The target was a ChrR-like cupin domain-containing protein from Pseudomonadota: MQLRSDWSRREVVDASALEWTPSPAAGVERKMLERDGDEVASATSIVRYAPGSRFDNHVHALGEELFVLEGEFCDATGRYGPGRYIRNPPGSSHAPWSDTGCVLFVKLRYFDPDDLVRVVVHTREEPWLPGLVPGLSVMSLHDFRTTHTALVRWAPNTYFNPHRHYGGEEILVVQGTFEDEHGRYPVGSWIRSPHLSQHKPFSREGCIILVKTGHLITDAEAAA

The starting design was a minibinder of 63 residues: MTLEERLEKVQEKVDKLQDKLNYSQPKKSPFLKYEEYIMMKQELGELQEEFNKLKKEVKKAKQ

The site lay across several target strands and their neighbouring loops. The binder, two helices joined by a loop, met it mainly with the first helix. Binder Glu8 and Asp15 formed salt bridges with target Arg164, while binder Tyr23 rested on a largely nonpolar strand surface around target Ala150. Every residue numbered above 63 here belongs to the target, and the rest belong to the binder. All structures and binding effects were predicted by computation, and none was measured experimentally. Each trial was compared with the baseline, the best design up to that point.

Trial 1 put glutamine in place of Glu12, glutamine in place of Asn22 and arginine in place of Lys27. On the first helix, Glu12 had touched target Tyr166, and Asn22 had touched Phe160 and hydrogen-bonded to His163. In the loop, Lys27 had rested against Leu129. The variant ranked higher and became the baseline. Gln12 now met Leu196, Gln22 lay against Leu132 and bonded to its backbone, and Arg27 formed a salt bridge with Glu126 and a hydrogen bond to the Ser140 backbone. The new polar links may have outweighed the contacts lost at His163, though no single change could be credited.

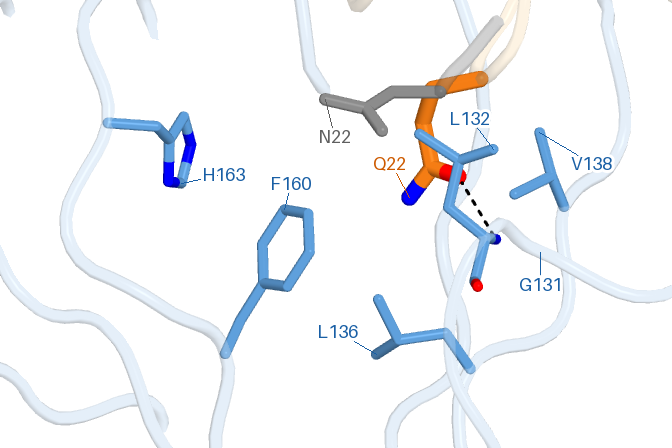
Glutamine (orange) in place of binder Asn22 (gray), with target residues including Leu132, Phe160 and His163 in blue. These views use one predicted model apiece and draw its polar contacts as dashes; the text goes by what most predictions agree on, which may be fewer bonds.

Trial 2 tested arginine in place of Gln18, a first-helix residue that had only grazed target Leu132, Phe160 and His163. It came out ahead in the prediction and was carried forward. Arg18 lay against His163 and hydrogen-bonded to the backbone of Arg164. Its longer side chain probably brought a hydrogen-bond donor to a carbonyl that glutamine had not reached.

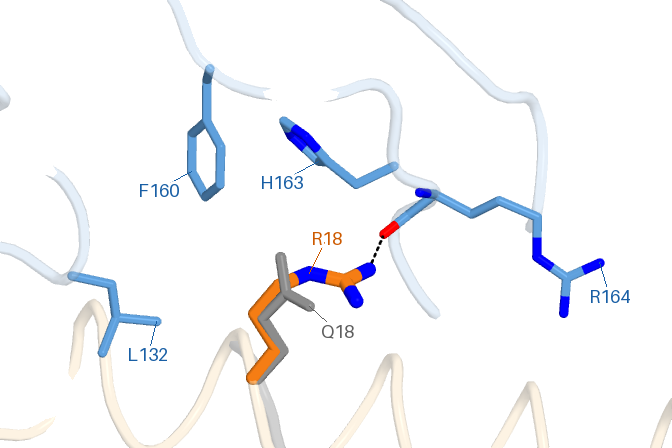
Arginine in place of binder Gln18, with target Leu132, Phe160, His163 and Arg164.

Trial 3 combined arginine in place of Pro30, in the loop, with glutamate in place of Met39, on the second helix. Neither old residue had kept a consistent hold on the target. The design ranked far higher, and both changes entered the baseline. Arg30 reached target Val119 and bonded to the Leu141 backbone, while Glu39 stayed out of the interface. Binder Lys20 gained a bond to the Arg145 backbone, and Arg27 exchanged its backbone partner Ser140 for Pro127. A new anchor for the loop was the likeliest reason, although Arg30 was not tested alone.

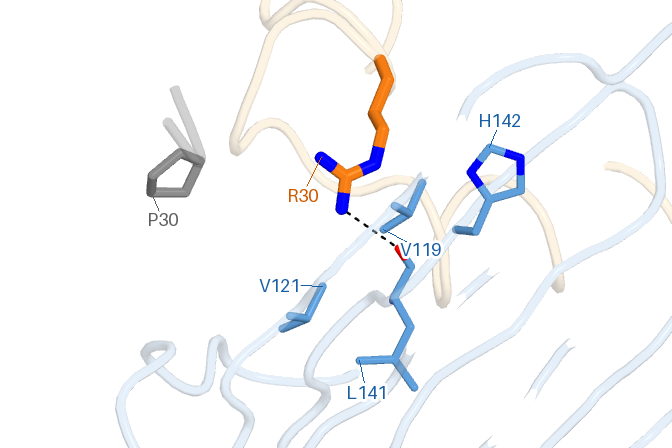
Arginine in place of binder Pro30, near target Val119 and Leu141, with the old binder laid onto the new pose.

Trial 4 introduced arginine in place of Lys9, glutamate in place of Pro26 and valine in place of Phe31. Lys9 and Pro26 had scarcely met target Ala224 and Leu129, respectively, whereas Phe31 in the loop had covered the strand from Ser140 to Asp143. The variant came out far behind in the prediction. It could not be placed reliably on the target, so its contacts were unknown. Valine may have been too small to replace the ring, and removing proline may have loosened the loop.

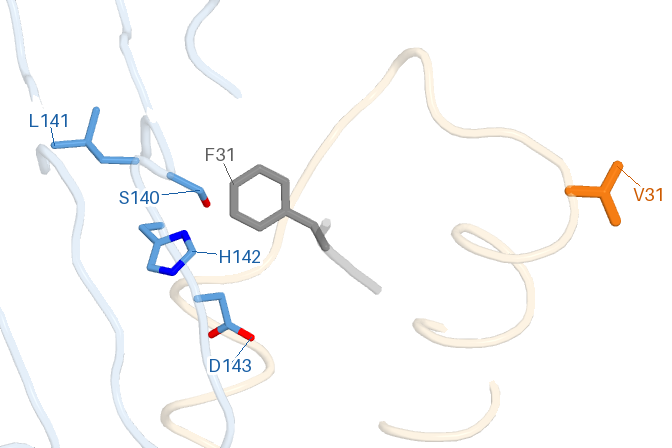
Valine in place of binder Phe31, beside target Ser140 to Asp143, with the variant laid onto the earlier pose.

Trial 5 paired phenylalanine in place of Tyr23 with glutamate in place of Ile38. Tyr23 had sat against target Val138, His148 and Ala150, with its backbone bonded to Ser140, and Ile38 on the second helix had lacked a regular partner. The ranking hardly moved, and the baseline stayed. Phe23 reproduced the tyrosine's contacts and Glu38 remained free, suggesting that the hydroxyl added little.

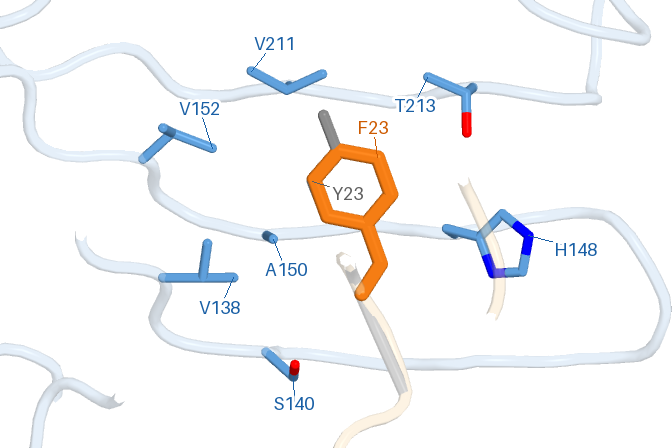
Phenylalanine in place of binder Tyr23, with target Val138, Ser140, His148 and Ala150.

Trial 6 placed aspartate in place of Gln11, which had leaned on target Arg164. The variant came out about level in the prediction and was not adopted. Asp11 kept the contact and added a salt bridge. With binder Glu8 and Asp15 already paired to that arginine, another acid probably had little to offer.

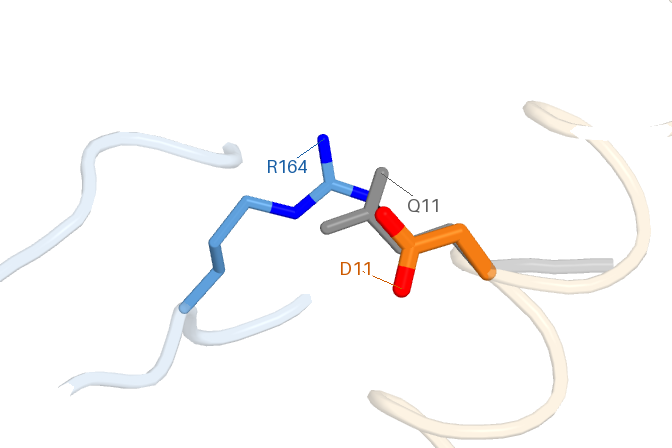
Aspartate in place of binder Gln11, beside target Arg164.

Trial 7 tried tyrosine in place of Phe31, the loop residue lying along target Ser140 to Asp143. This change was predicted to destabilize the complex. Tyr31 made no lasting contact, neighbouring Arg30 lost Val119 and Leu141, and Lys20 lost its bond to Arg145. The added hydroxyl may have been too bulky or too polar for the spot, unsettling the surrounding loop.

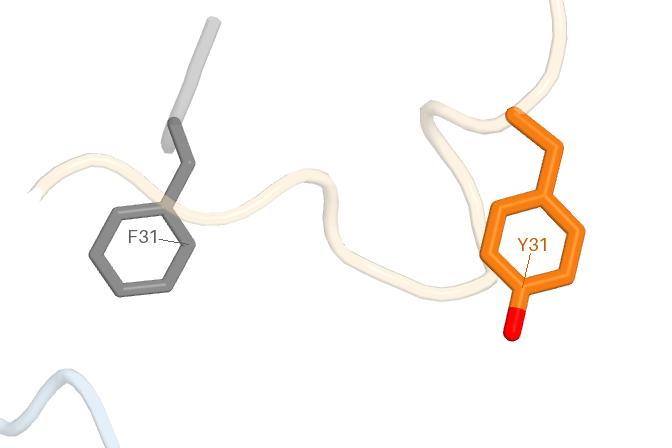
Tyrosine in place of binder Phe31, with the old binder laid onto the new pose and no target residue near enough to draw.

Trial 8 brought glutamine in place of Glu8, glutamine in place of Lys20 and threonine in place of Ser24. Glu8 had paired with target Arg164. Lys20 had formed a salt bridge with Asp143 and contacted Arg145 and His148, and Ser24 had hydrogen-bonded to Asp143. The design ranked far lower. Gln8 left the interface, Gln20 kept only His148, and Thr24 touched Asp143 without bonding to it. Depriving Asp143 of its polar partners was a plausible cause, though the changes were not separated.

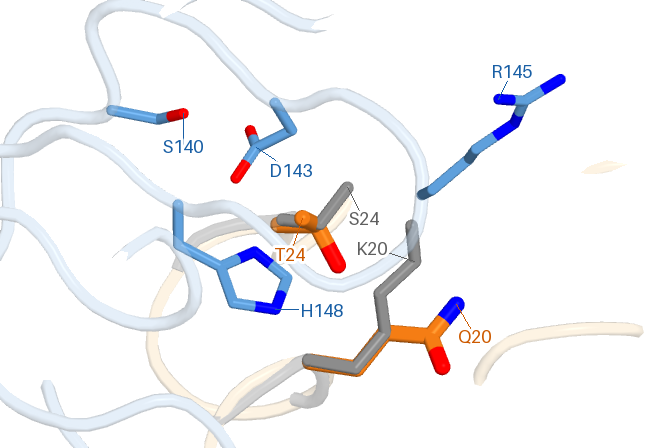
Glutamine in place of binder Lys20 and threonine in place of Ser24, with target Asp143, Arg145 and His148.

Trial 9 put tyrosine in place of both Arg18 and Asp19. Arg18 had contacted target Leu132, His163 and the Arg164 backbone, and Asp19 had hydrogen-bonded to His165. In the prediction, the pair fell far behind. Tyr18 lay on Leu132 and Phe160, while Tyr19 bonded to His163 and touched His165 and Thr213. The rings found surfaces to cover, but apparently could not make up for the original hydrogen bonds and charges.

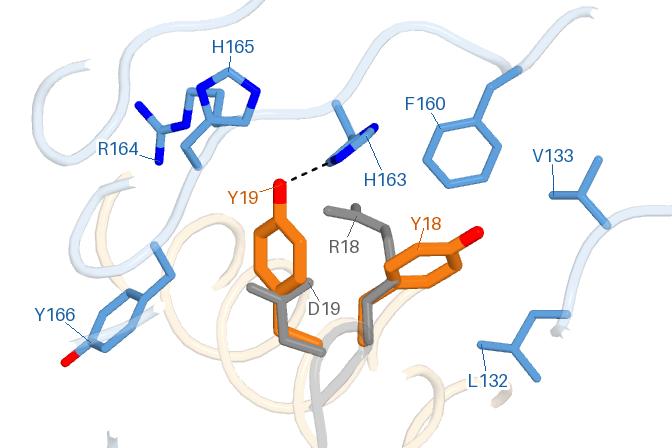
Tyrosine in place of binder Arg18 and Asp19, with target Leu132, Phe160 and His163 to Tyr166.

Trial 10 used methionine in place of Gln11 and tyrosine in place of Asp15. Both old residues had touched target Arg164, Asp15 with a salt bridge. The design ranked about the same and was not kept. Both new residues met Arg164, with Met11 also reaching Leu196 and Tyr15 reaching His163. The salt bridges from positions 8 and 15 disappeared, as did the bond from Arg18 to the target backbone. Broader packing seemed to offset those losses.

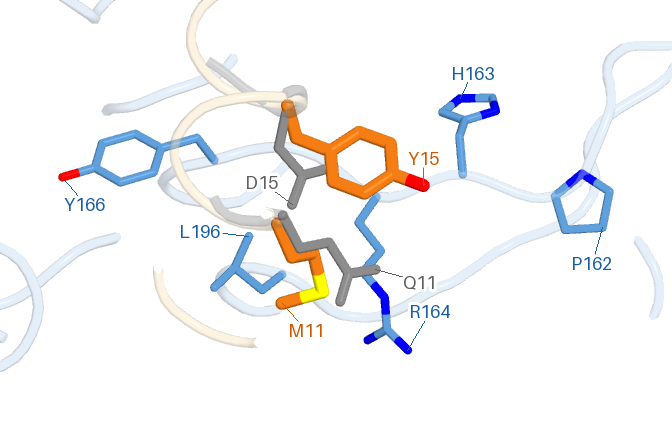
Methionine in place of binder Gln11 and tyrosine in place of Asp15, with target His163, Arg164 and Leu196.

Trial 11 joined asparagine in place of Gln22, phenylalanine in place of Tyr23 and glutamine in place of Met40. Gln22 had touched target Leu132 and Val138 and bonded to the Leu132 backbone. Tyr23 had occupied the surface around Ala150, and Met40 on the second helix had had no stable contact. Together they were predicted to destabilize the complex greatly. Asn22 lost the backbone bond, Phe23 traded Val138 for Val152, His165, Val211 and Thr213, and Gln40 stayed free. Binder Lys20 also lost Asp143 and Arg145. Since Phe23 had been tolerated earlier, the shorter amide at position 22 was the stronger suspect.

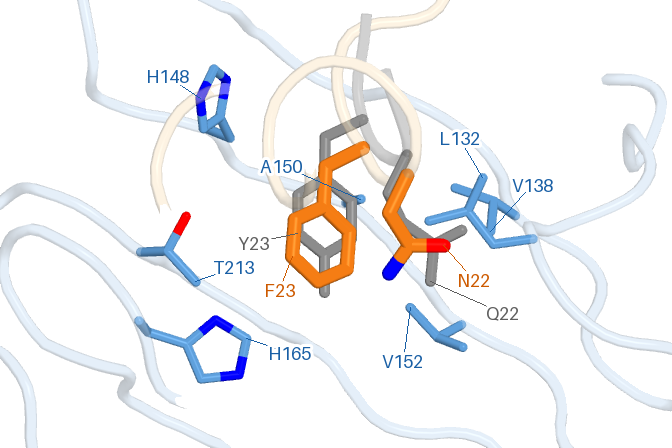
Asparagine in place of binder Gln22 and phenylalanine in place of Tyr23, with target Leu132, Val138, His148 and Val152.

Trial 12 set isoleucine in place of both Glu8 and Arg27. Glu8 had paired with target Arg164, while Arg27 had paired with Glu126, bonded to the backbones of Pro127 and Val138, and touched Leu129. The result ranked far lower. Ile8 found no partner, Ile27 retained only Leu129, and binder Arg30 slipped off Val119. The Glu8 salt bridge had been lost without net cost in trial 10, so the missing polar network of Arg27 probably mattered more.

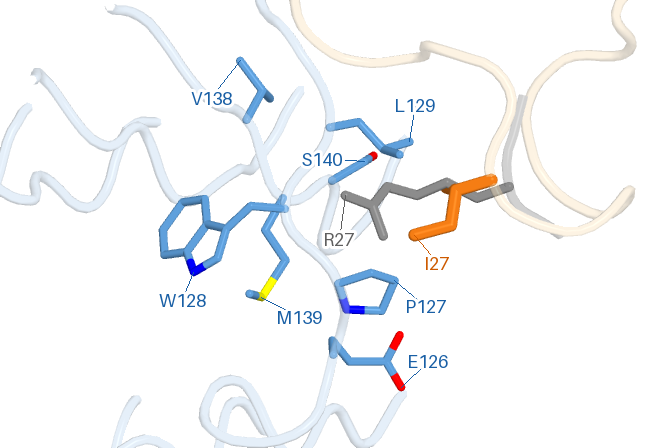
Isoleucine in place of binder Arg27, with target Glu126, Pro127, Leu129 and Val138.

Trial 13 tested glutamate in place of Gln11, which had touched target Arg164, and asparagine in place of Tyr23, which had covered Val138, His148 and Ala150. The prediction put this variant far behind. No dependable arrangement of the complex emerged, leaving no contacts to inspect. An acid had been tolerated at position 11, which pointed to the loss of the ring at 23.

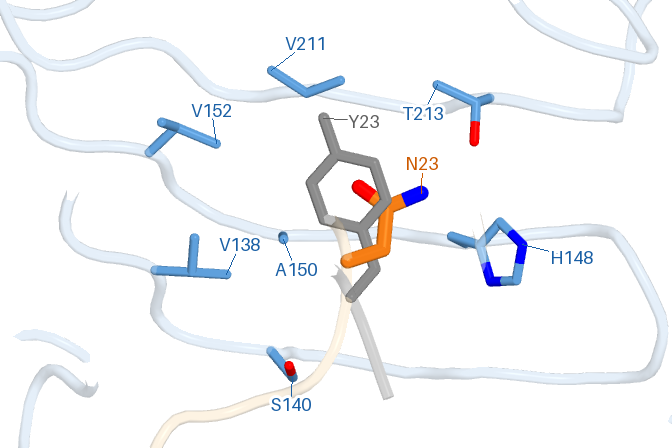
Asparagine in place of binder Tyr23, near target Val138, His148 and Ala150, with the variant laid onto the earlier pose.

Trial 14 combined leucine in place of Arg18, phenylalanine in place of Tyr23 and glutamate in place of Ser24. Their hydrogen-bond partners on the target had been the Arg164 backbone, Ser140 and Asp143, respectively. A large destabilization of the complex was predicted. Leu18 kept only His163, and Phe23 stayed on the nonpolar surface but lost its backbone bond. Glu24 bonded to Ser140 but sat close to the negative charge of Asp143. That repulsion, together with the missing Arg18 bond, could explain the drop.

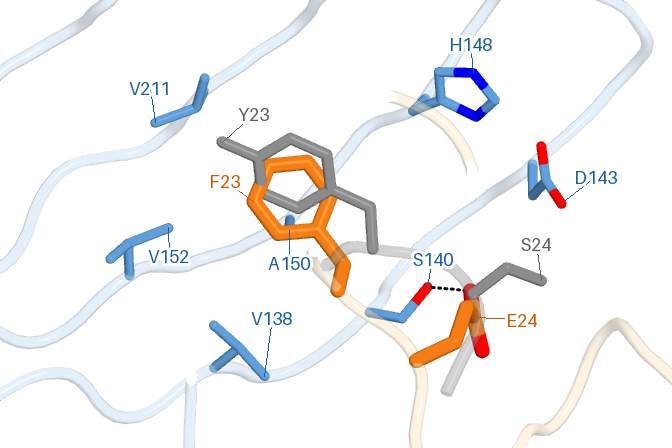
Phenylalanine in place of binder Tyr23 and glutamate in place of Ser24, with target Ser140, Asp143 and His148.

Trial 15 put glutamate in place of Gln11 and glutamine in place of Arg18. Both old residues had contacted target Arg164, and Arg18 had also lain against Leu132 and His163. This design ranked far below the baseline. Glu11 gained a salt bridge with Arg164, but Gln18 only brushed the target, and binder Lys20 and Arg30 lost their bonds to its backbone. Given trials 2 and 6, removing Arg18 was the likelier cause.

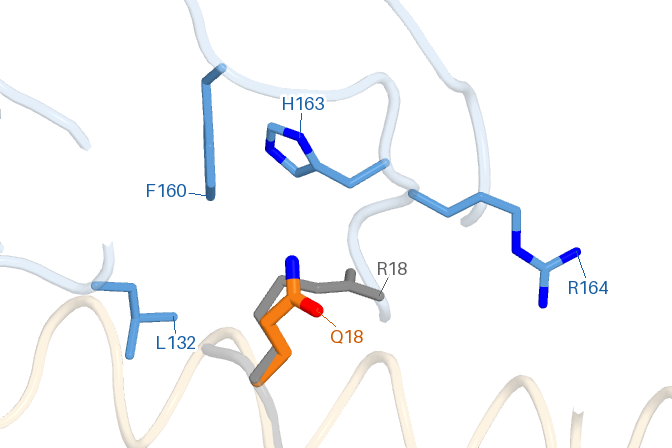
Glutamine in place of binder Arg18, with target Leu132, Phe160, His163 and Arg164.

Trial 16 introduced asparagine in place of Gln12, glutamate in place of Lys16 and alanine in place of Arg30. Gln12 had touched target Leu196, Lys16 had touched Tyr166, and Arg30 had held Val119 and Leu141. The variant came out far behind in the prediction. Asn12 and Glu16 both met Tyr166, and Asn12 bonded to Arg164, but Ala30 had no regular contact. Binder Ser24 and Arg27 also lost contacts, suggesting a less secure loop, although the helix changes may have contributed.

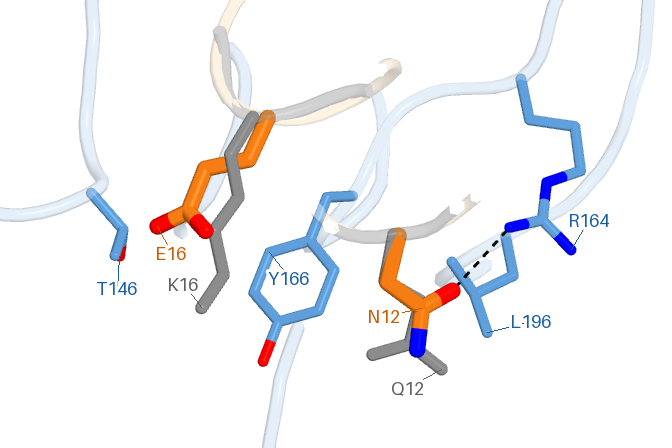
Asparagine in place of binder Gln12 and glutamate in place of Lys16, with target Arg164, Tyr166 and Leu196.

Trial 17 paired methionine in place of Gln22 with glutamate in place of Lys59. Gln22 had bonded to the backbone of target Leu132, while Lys59 on the second helix had been outside the interface. The design ranked lower. Met22 nestled against Leu132, Leu136 and Val138 without that bond, Glu59 stayed free, and binder Lys20 and Arg27 lost their bonds to Arg145 and Val138. Extra nonpolar contact apparently did not replace the amide's hydrogen bond.

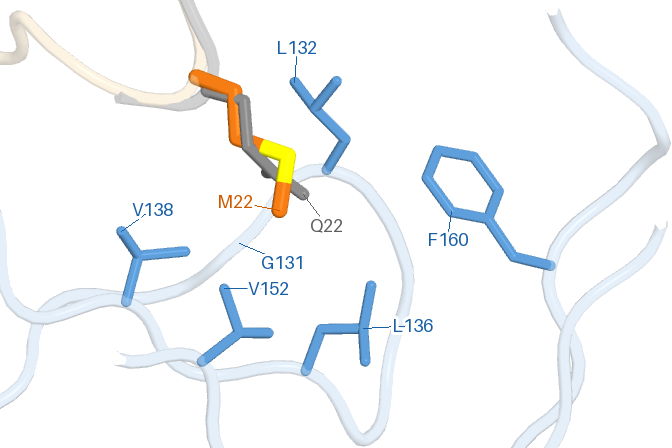
Methionine in place of binder Gln22, with target Leu132, Leu136 and Val138.

The best design overall came from trial 3 and carried Gln12, Arg18, Gln22, Arg27, Arg30 and Glu39. It ranked far higher than the start, and its interface was predicted with confidence.

Its sequence was: MTLEERLEKVQQKVDKLRDKLQYSQPRKSRFLKYEEYIEMKQELGELQEEFNKLKKEVKKAKQ

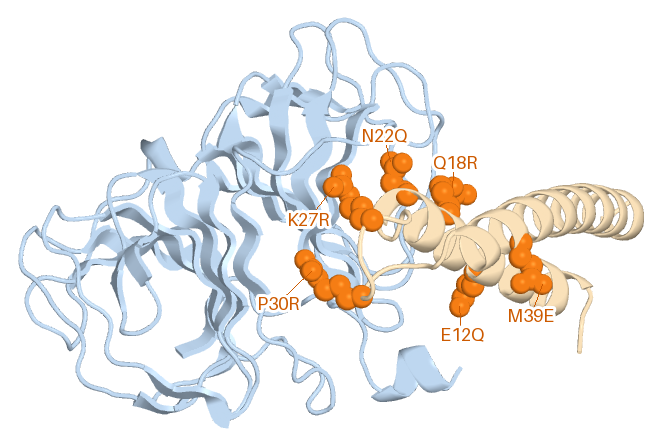
The whole final complex, with the target pale blue, the binder pale orange and the side chains that differ from the start as orange spheres.

The predictions favored an interface carried by the later turns of the binder's first helix and the following loop. Aromatic rings suited the target strands: tyrosine or phenylalanine at position 23, and phenylalanine at 31. Around them, the preferred side chains were long hydrogen-bond donors able to reach target backbone, namely arginine at 18, 27 and 30 and glutamine at 22. Arg27 also complemented target Glu126, while lysine at 20 and serine at 24 suited target Asp143. Single changes supported Arg18 and Phe31, whereas the other preferences were inferred from combined changes.

Binder positions 11 and 15 were more permissive, and additional negative charge beside target Arg164 brought no predicted gain. The predictions disfavored designs with smaller side chains at 23 or 31, tyrosine at 31, an acid facing target Asp143, or nonpolar packing in exchange for the hydrogen bonds made from positions 18, 22 and 27.